The target was an anti-sigma factor antagonist from Actinoplanes: MIAAILGQMSSNTVVDLEPVSADGLLVATLEGDLDLDSADEVRDTLAAAAKGTGCRYLHVDVSRLGFIDSYALGALVSARNSAAAVGVTLTLIDPSGPVRKAIQVTGLAHVFGLPANE

The starting binder was a nanobody, numbered here sequentially along its chain: EVQLVESGGGVVQPGRSLRLSCAASGFTFSDYAMHWVRQAPGKGLEWIGYIRPEGRTRYNPSLKSLVTISRDDSTNTLYLQMNSLRAEDTAIYYCAKDKLPYLPSYSIGDLDYWGKGTLVTVSS

The predicted pose of the binder on its target:
Amino acid sequence: MIAAILGQMSSNTVVDLEPVSADGLLVATLEGDLDLDSADEVRDTLAAAAKGTGCRYLHVDVSRLGFIDSYALGALVSARNSAAAVGVTLTLIDPSGPVRKAIQVTGLAHVFGLPANE
Amino acid sequence: EVQLVESGGGVVQPGRSLRLSCAASGFTFSDYAMHWVRQAPGKGLEWIGYIRPEGRTRYNPSLKSLVTISRDDSTNTLYLQMNSLRAEDTAIYYCAKDKLPYLPSYSIGDLDYWGKGTLVTVSS
Repeated sequence: MIAAILGQMSSNTVVDLEPVSADGLLVATLEGDLDLDSADEVRDTLAAAAKGTGCRYLHVDVSRLGFIDSYALGALVSARNSAAAVGVTLTLIDPSGPVRKAIQVTGLAHVFGLPANE
Repeated sequence: EVQLVESGGGVVQPGRSLRLSCAASGFTFSDYAMHWVRQAPGKGLEWIGYIRPEGRTRYNPSLKSLVTISRDDSTNTLYLQMNSLRAEDTAIYYCAKDKLPYLPSYSIGDLDYWGKGTLVTVSS
């Protein structure tokens, strides 16, 4: 029996990691808002997955991510760089309209394997 | 050119409320997060909060209970509602525009255009 009253968990981003496929693909699905409150945890989760699961490719599905701020975008760049340092290719998949625009205006589409066109 | 003009400042008694306005022009107001920042006499800049294009807000935790930020995209106007004002809330209040559309920042160094400010004096 758990007697503790849980405080409100404030993570506004859900991260779901699928098992690594036979081809070395790990899919991580992000849902919600990625911002200052959740960015560090997501960055660390993705970096740890790149380092510890034996994947060669880490596809981060952002199709259900409704929002990103500048801090969180920097955290994703950091996760991508951490993955690259251990030979893992991190890419973003299917950004939504607002998230896509945020990536486009910063010129970071190529960093995440996205088309640079708008 | 981008212009931001604050108004609504003045002298108020402690415990009272005040609403500030910021008229924006020269950019697509609805695409940008907008911020309020203040500077008390002899102090550094203190971020108050922002409001995103879709209307969701975030506040400095120390001020969250005292302030409400809103926007009216049809009139390109940003608002700051302040309640239960104290002498330490005496400051010049600035509105400021985020540098990039759809990418809010928490750093005041990333805000590219600022209004001239409006002075709020809370007189005990």

All structures and binding outcomes were computed predictions, and none was backed by experiment.

The first design carried L103F, and its predicted affinity fell relative to the starting nanobody, which served as the template. Leu103, in the binder's CDR3, had nestled against Asp69, Ser70, Leu73 and Ala102 of the target. With phenylalanine there, the nanobody could not be placed reliably. A site bounded that closely probably suited a branched aliphatic side chain better than a larger, rigid ring, and the leucine stayed.

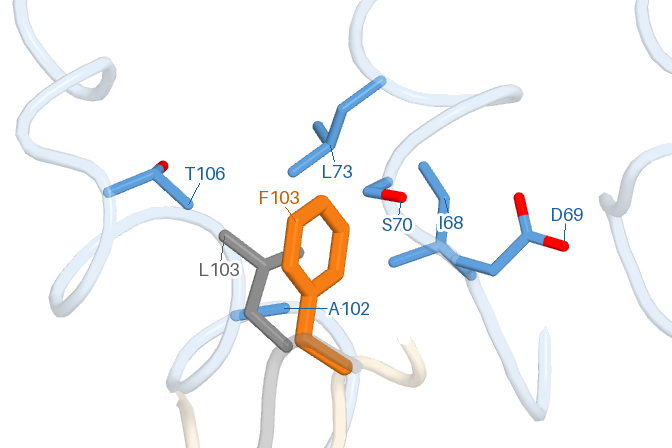
The L103F site, with the old side chain in gray, the new one in orange, and target residues including Asp69, Ser70, Leu73 and Ala102 in blue. Each close-up shows one of several predicted models, with close polar atoms joined by dashes; the description keeps to bonds found in a majority of the models.

With R56N installed in CDR2, the nanobody was predicted to be an inferior binder. Its Arg56 had formed a salt bridge with Asp33 in a target loop, and the variant had no dependable binding mode. Asparagine is neutral and much shorter, so it presumably lacked both the charge and the reach for that pairing.

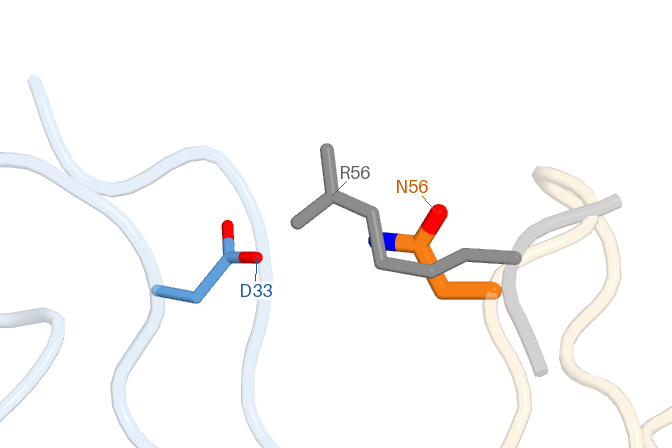
R56N beside Asp33 of the target.

Applied together to the template, R52K and P104F disfavored predicted binding. In CDR2, Arg52 had paired with the target's Asp33 and leaned on Phe67. In CDR3, Pro104 had rested against the target's Phe67 and Asp69 while its backbone hydrogen-bonded to Ser70. Lysine kept the positive charge, whereas phenylalanine added bulk and removed proline's restraint on the backbone. No trustworthy complex emerged, and the loss could not be assigned to either substitution.

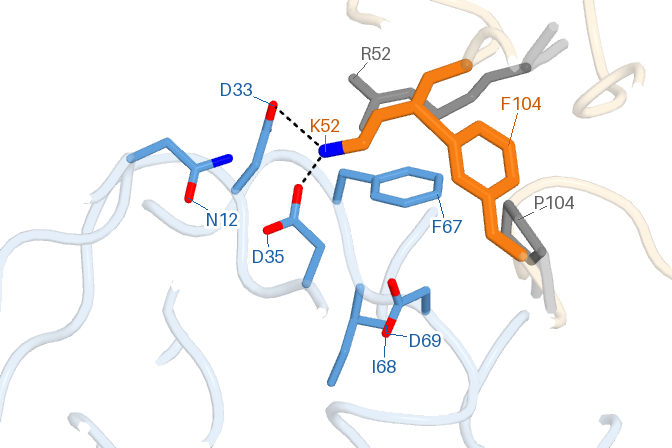
R52K and P104F, with target residues including Asp33, Asp35, Phe67 and Asp69.

The modelled interaction between the target and the P104Y variant suffered. Here the proline was replaced alone, and that was enough to leave the binding geometry uncertain. Its compact ring may have done double duty, fitting against the target's Phe67 and Asp69 while shaping CDR3 for the main-chain hydrogen bond to Ser70. A tyrosine would be ill suited to either job.

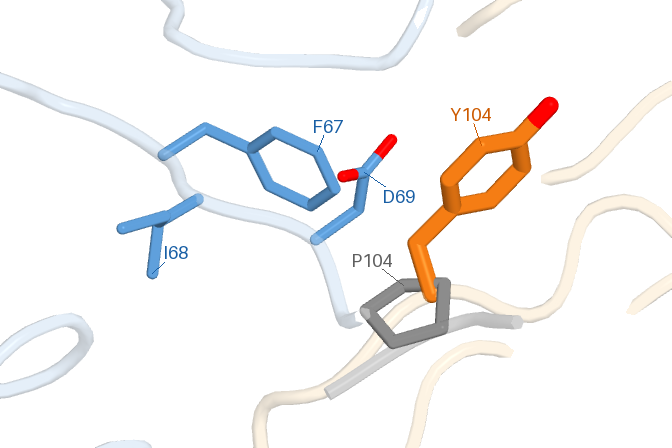
P104Y near the target's Phe67, Ile68 and Asp69.

Against the template, still the starting sequence, Y102V was predicted to leave the nanobody a poorer binder. Tyr102 of CDR3 had lain against Lys101 on a target helix, and the valine design found no convincing position on the target. An aromatic ring offers a broad face to a lysine's long side chain, which a short, β-branched valine probably could not match.

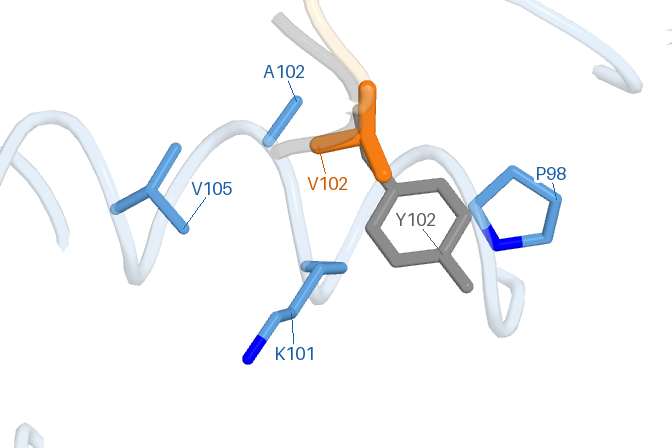
Y102V with Pro98, Lys101, Ala102 and Val105 of the target.

The R52F variant showed improved predicted binding to the target. It gave up the salt bridge from Arg52 to the target's Asp33, but Phe52 kept the contact with Phe67 and also reached the target's Pro98. The binder's Arg56 settled against Phe67 as well. Covering this nonpolar patch was apparently worth more than the charge pair, perhaps because Arg56 already engaged Asp33. This design became the template.

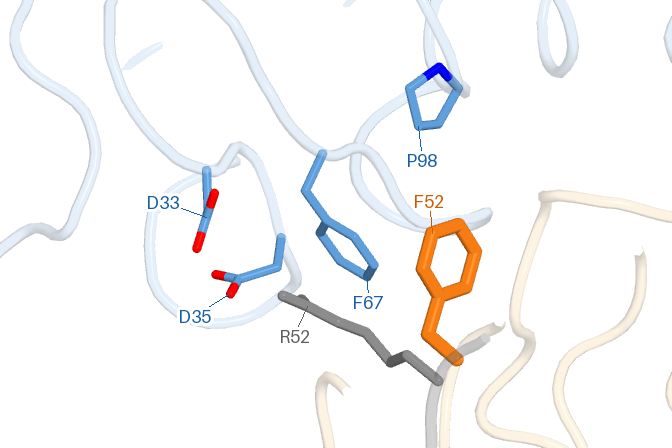
R52F among the target's Asp33, Asp35, Phe67 and Pro98.

With S105N on the new template, computed affinity decreased. Ser105 in CDR3 had only grazed the target's Ser70, and the longer asparagine formed a hydrogen bond to it. Elsewhere, however, the binder's Phe52 lost its contact with the target's Pro98. The polar gain may not have repaid the lost packing, and the substitution was set aside.

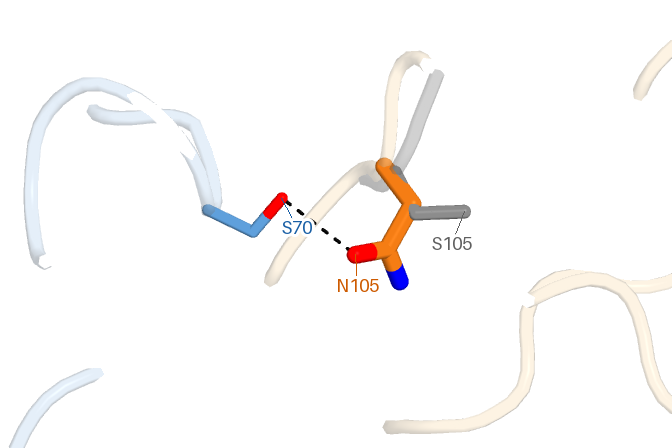
S105N next to Ser70 of the target.

With S105L installed instead, the nanobody was expected to be a far inferior binder. The serine's light touch on the target's Ser70 gave way to a complex too uncertain to interpret. Leucine is bulky and its side chain cannot hydrogen-bond, so it was plausibly a poor neighbor for that hydroxyl.

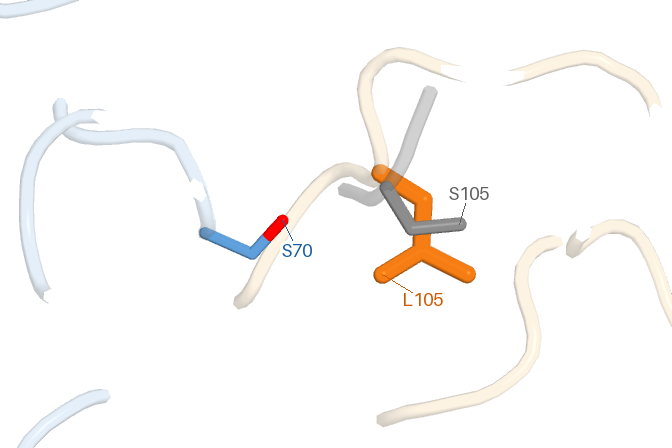
S105L next to Ser70 of the target.

Introduced as a pair, E54Q and P104R strongly disfavored modelled binding. Glu54 in CDR2 had merely brushed the target's Pro98, whereas Pro104 had been seated against Phe67 and Asp69 with its backbone bonded to Ser70. The variant had no reliable placement. The earlier tyrosine result cast suspicion on the loss of proline, but the effect of neutralizing Glu54 was not separated from it.

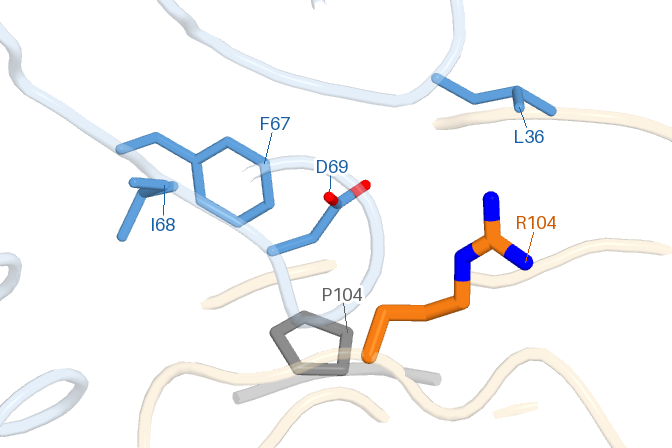
P104R with the target's Leu36, Phe67, Ile68 and Asp69.

The predicted interaction between the target and the Y102M variant suffered badly. The packing of Tyr102 on the target's Lys101 had no clear counterpart, since the binding mode became uncertain. Methionine is hydrophobic and longer than valine, so reach and nonpolar character did not seem sufficient. The flat, rigid tyrosine ring, or its hydroxyl, was more likely what counted.

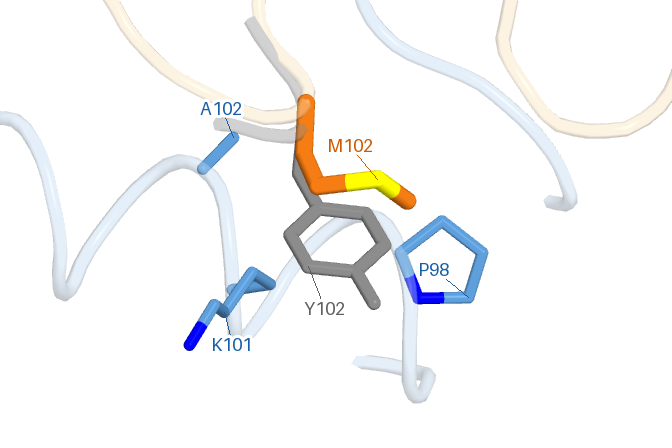
Y102M near Pro98, Lys101 and Ala102 of the target.

Compared with the template, L100G was predicted to make a much poorer binder. Leu100 of CDR3 had made only glancing contact with the target's Val105 and Thr106, yet without it no credible complex formed. Those contacts hardly explained so large a loss. Glycine may have loosened the loop that presented the binder's Tyr102, Leu103 and Pro104.

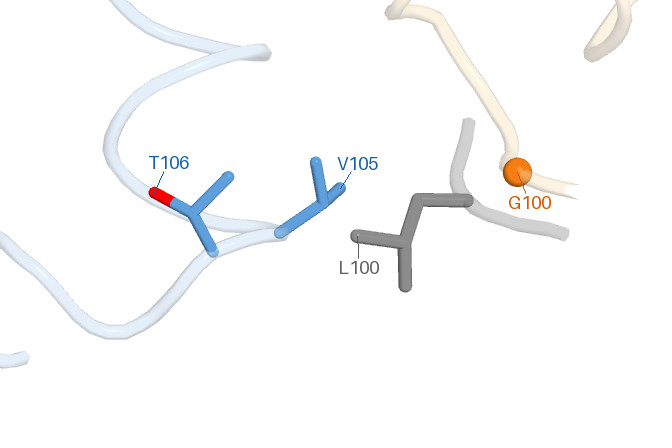
L100G beside the target's Val105 and Thr106.

The F52V variant showed reduced binding in the prediction. Val52 still touched the target's Phe67 but no longer reached Pro98, where phenylalanine had spanned both. This suggested that position 52 needed size as well as hydrophobicity, and the template kept Phe52.

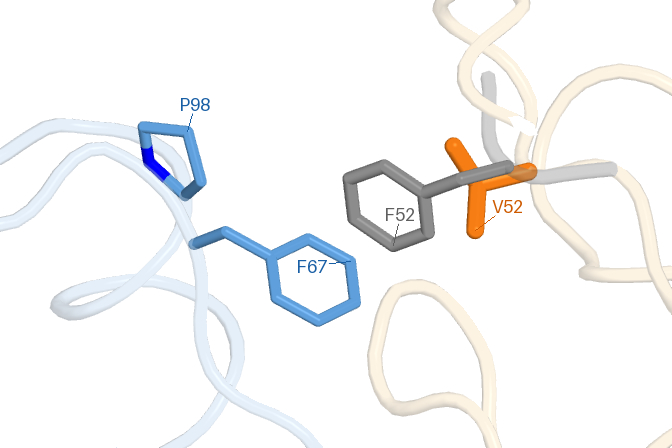
F52V with Phe67 and Pro98 of the target.

P104Y was then made on the R52F template, and predicted affinity dropped sharply. As before, the proline had packed against the target's Phe67 and Asp69 and bonded through its backbone to Ser70, and the tyrosine design could not be positioned with any certainty. Better packing from CDR2 evidently did not relieve the need for proline here.

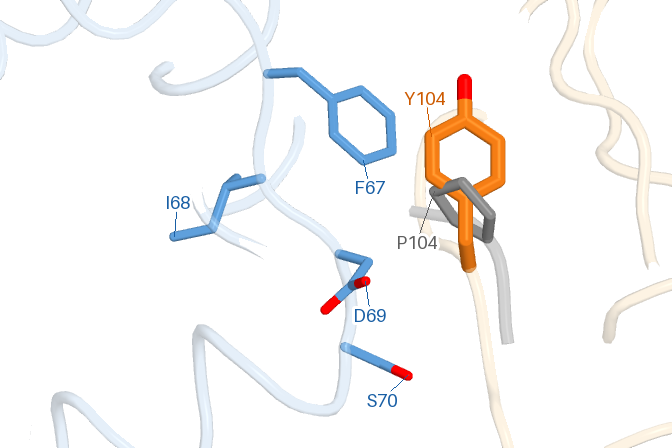
P104Y alongside the target's Phe67, Ile68, Asp69 and Ser70.

With S105N and Y106P installed together, the nanobody was predicted to be a far superior binder. Asn105 hydrogen-bonded to the target's Ser70, and Pro106 kept the packing that Tyr106 had made on Leu36, Asp69 and Tyr71. The tyrosine's hydrogen bond to Asp69 disappeared, as did a hydrogen bond from the Pro104 backbone to Ser70, although the link between their main chains survived.

Because S105N alone had been unfavorable, the proline made the difference in this pairing, possibly by stiffening CDR3 in a shape that let the asparagine bond at little cost. Whether Y106P would have helped by itself was not established. Both substitutions joined R52F in the template.

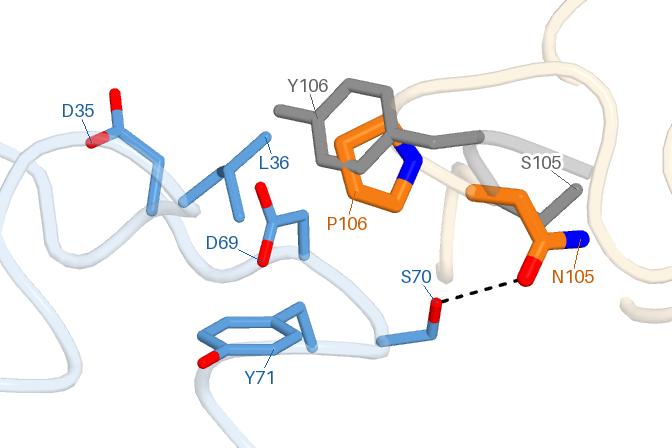
S105N and Y106P, with target residues including Leu36, Asp69, Ser70 and Tyr71.

Applied to that template, L100N and N105S heavily disfavored computed binding. Leu100 had only skimmed the target's Thr106, while Asn105 had supplied the side-chain hydrogen bond to Ser70. The resulting complex was too ill-defined to read. A polar residue at position 100, the return to serine at 105, or both could have been responsible.

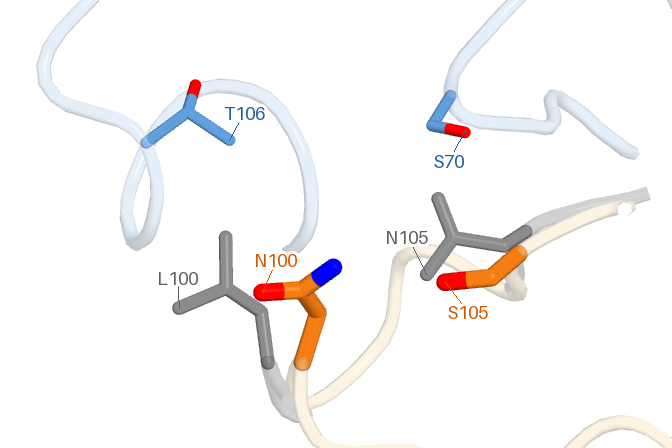
L100N and N105S with Ser70 and Thr106 of the target.

The modelled interaction of the Y102Q variant with the target suffered greatly. Gln102 still lay against the target's Lys101, but other contacts shifted. The binder's Leu103 lost Leu73 and picked up Val105 on the target, and Phe52 came away from Pro98. Taken with the valine and methionine designs, this suggested that the tyrosine helped set the position of the wider interface, beyond simply touching the lysine.

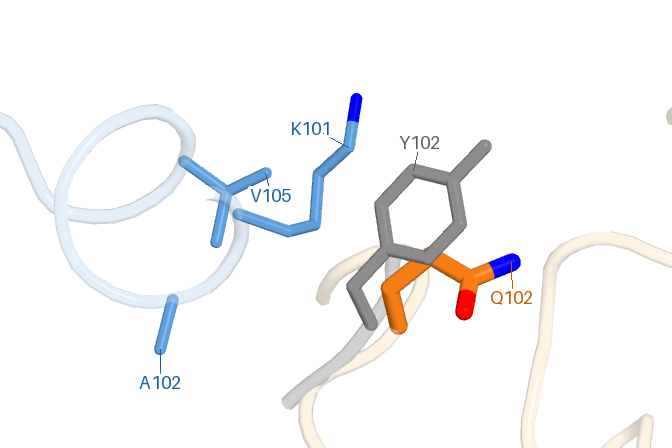
Y102Q near the target's Lys101, Ala102 and Val105.

Against the template, L111F was predicted to leave the nanobody a better binder. Neither leucine nor phenylalanine at this CDR3 position made any persistent contact with the target, so the interface offered no explanation. The larger ring might have supported the base of the loop from within the nanobody. Phe111 was carried forward.

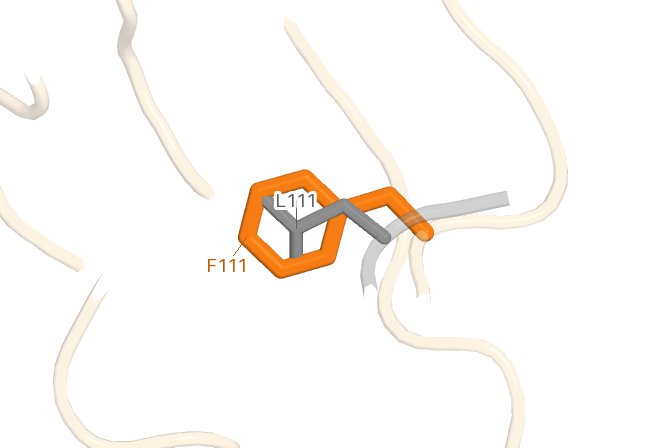
L111F, with no target residue near enough to be drawn.

The Y50F variant showed greatly reduced predicted binding. Tyr50 in CDR2 had scarcely met the target's Phe67, whereas Phe50 packed against it, and the binder's Arg56 gained a contact with Gly66. In exchange, Arg58 lost its packing on the target's Leu36, and Pro106 parted from Tyr71. Removing the hydroxyl seemed to shift the nanobody toward Phe67 at the expense of those other contacts, and Tyr50 was retained.

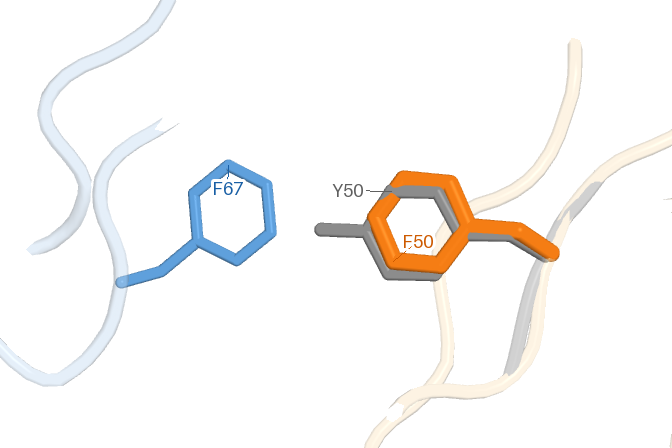
Y50F beside the target's Phe67, with the previous binder superimposed on the new pose.

The best design overall carried R52F, S105N, Y106P and L111F. It had a confidently modelled interface and was predicted to bind far better than the starting nanobody.

Its sequence was: EVQLVESGGGVVQPGRSLRLSCAASGFTFSDYAMHWVRQAPGKGLEWIGYIFPEGRTRYNPSLKSLVTISRDDSTNTLYLQMNSLRAEDTAIYYCAKDKLPYLPNPSIGDFDYWGKGTLVTVSS

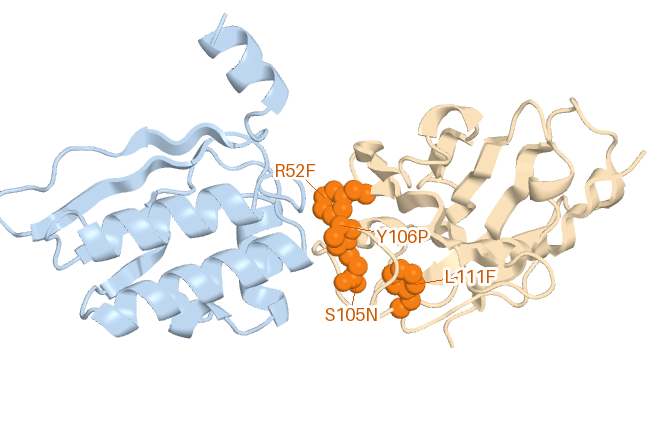
The whole final complex, with the target in pale blue, the binder in pale orange and the side chains that differ from the start as orange spheres.

Overall, the predictions favored a binder that laid a compact, conformationally restrained CDR3 across the target's segment from Phe67 to Leu73 and the helix bearing Lys101. On the helix, that meant Pro101 against the target's Val105 and a tyrosine at 102 against Lys101, with a leucine at 103 reaching both Ala102 and Leu73. Prolines at 104 and 106 covered the target's Phe67, Asp69, Leu36 and Tyr71. Ser70 took hydrogen bonds from the Pro104 backbone and from an asparagine at 105, which was favored only in company with Pro106.

From CDR2, the predictions favored a large aromatic residue at 52 to span the target's Phe67 and Pro98, with arginines at 56 and 58 facing the acidic Asp33 and Asp37, although Arg58, like Pro101, was never varied. They also preferred Tyr50, Leu100 and Phe111, despite little or no direct contact. The changes to avoid were bulky replacements at 103, 104 or 105, loss of the tyrosine at 102, a short neutral residue at 56 and glycine at 100, along with any new contact bought by giving up packing elsewhere on the interface.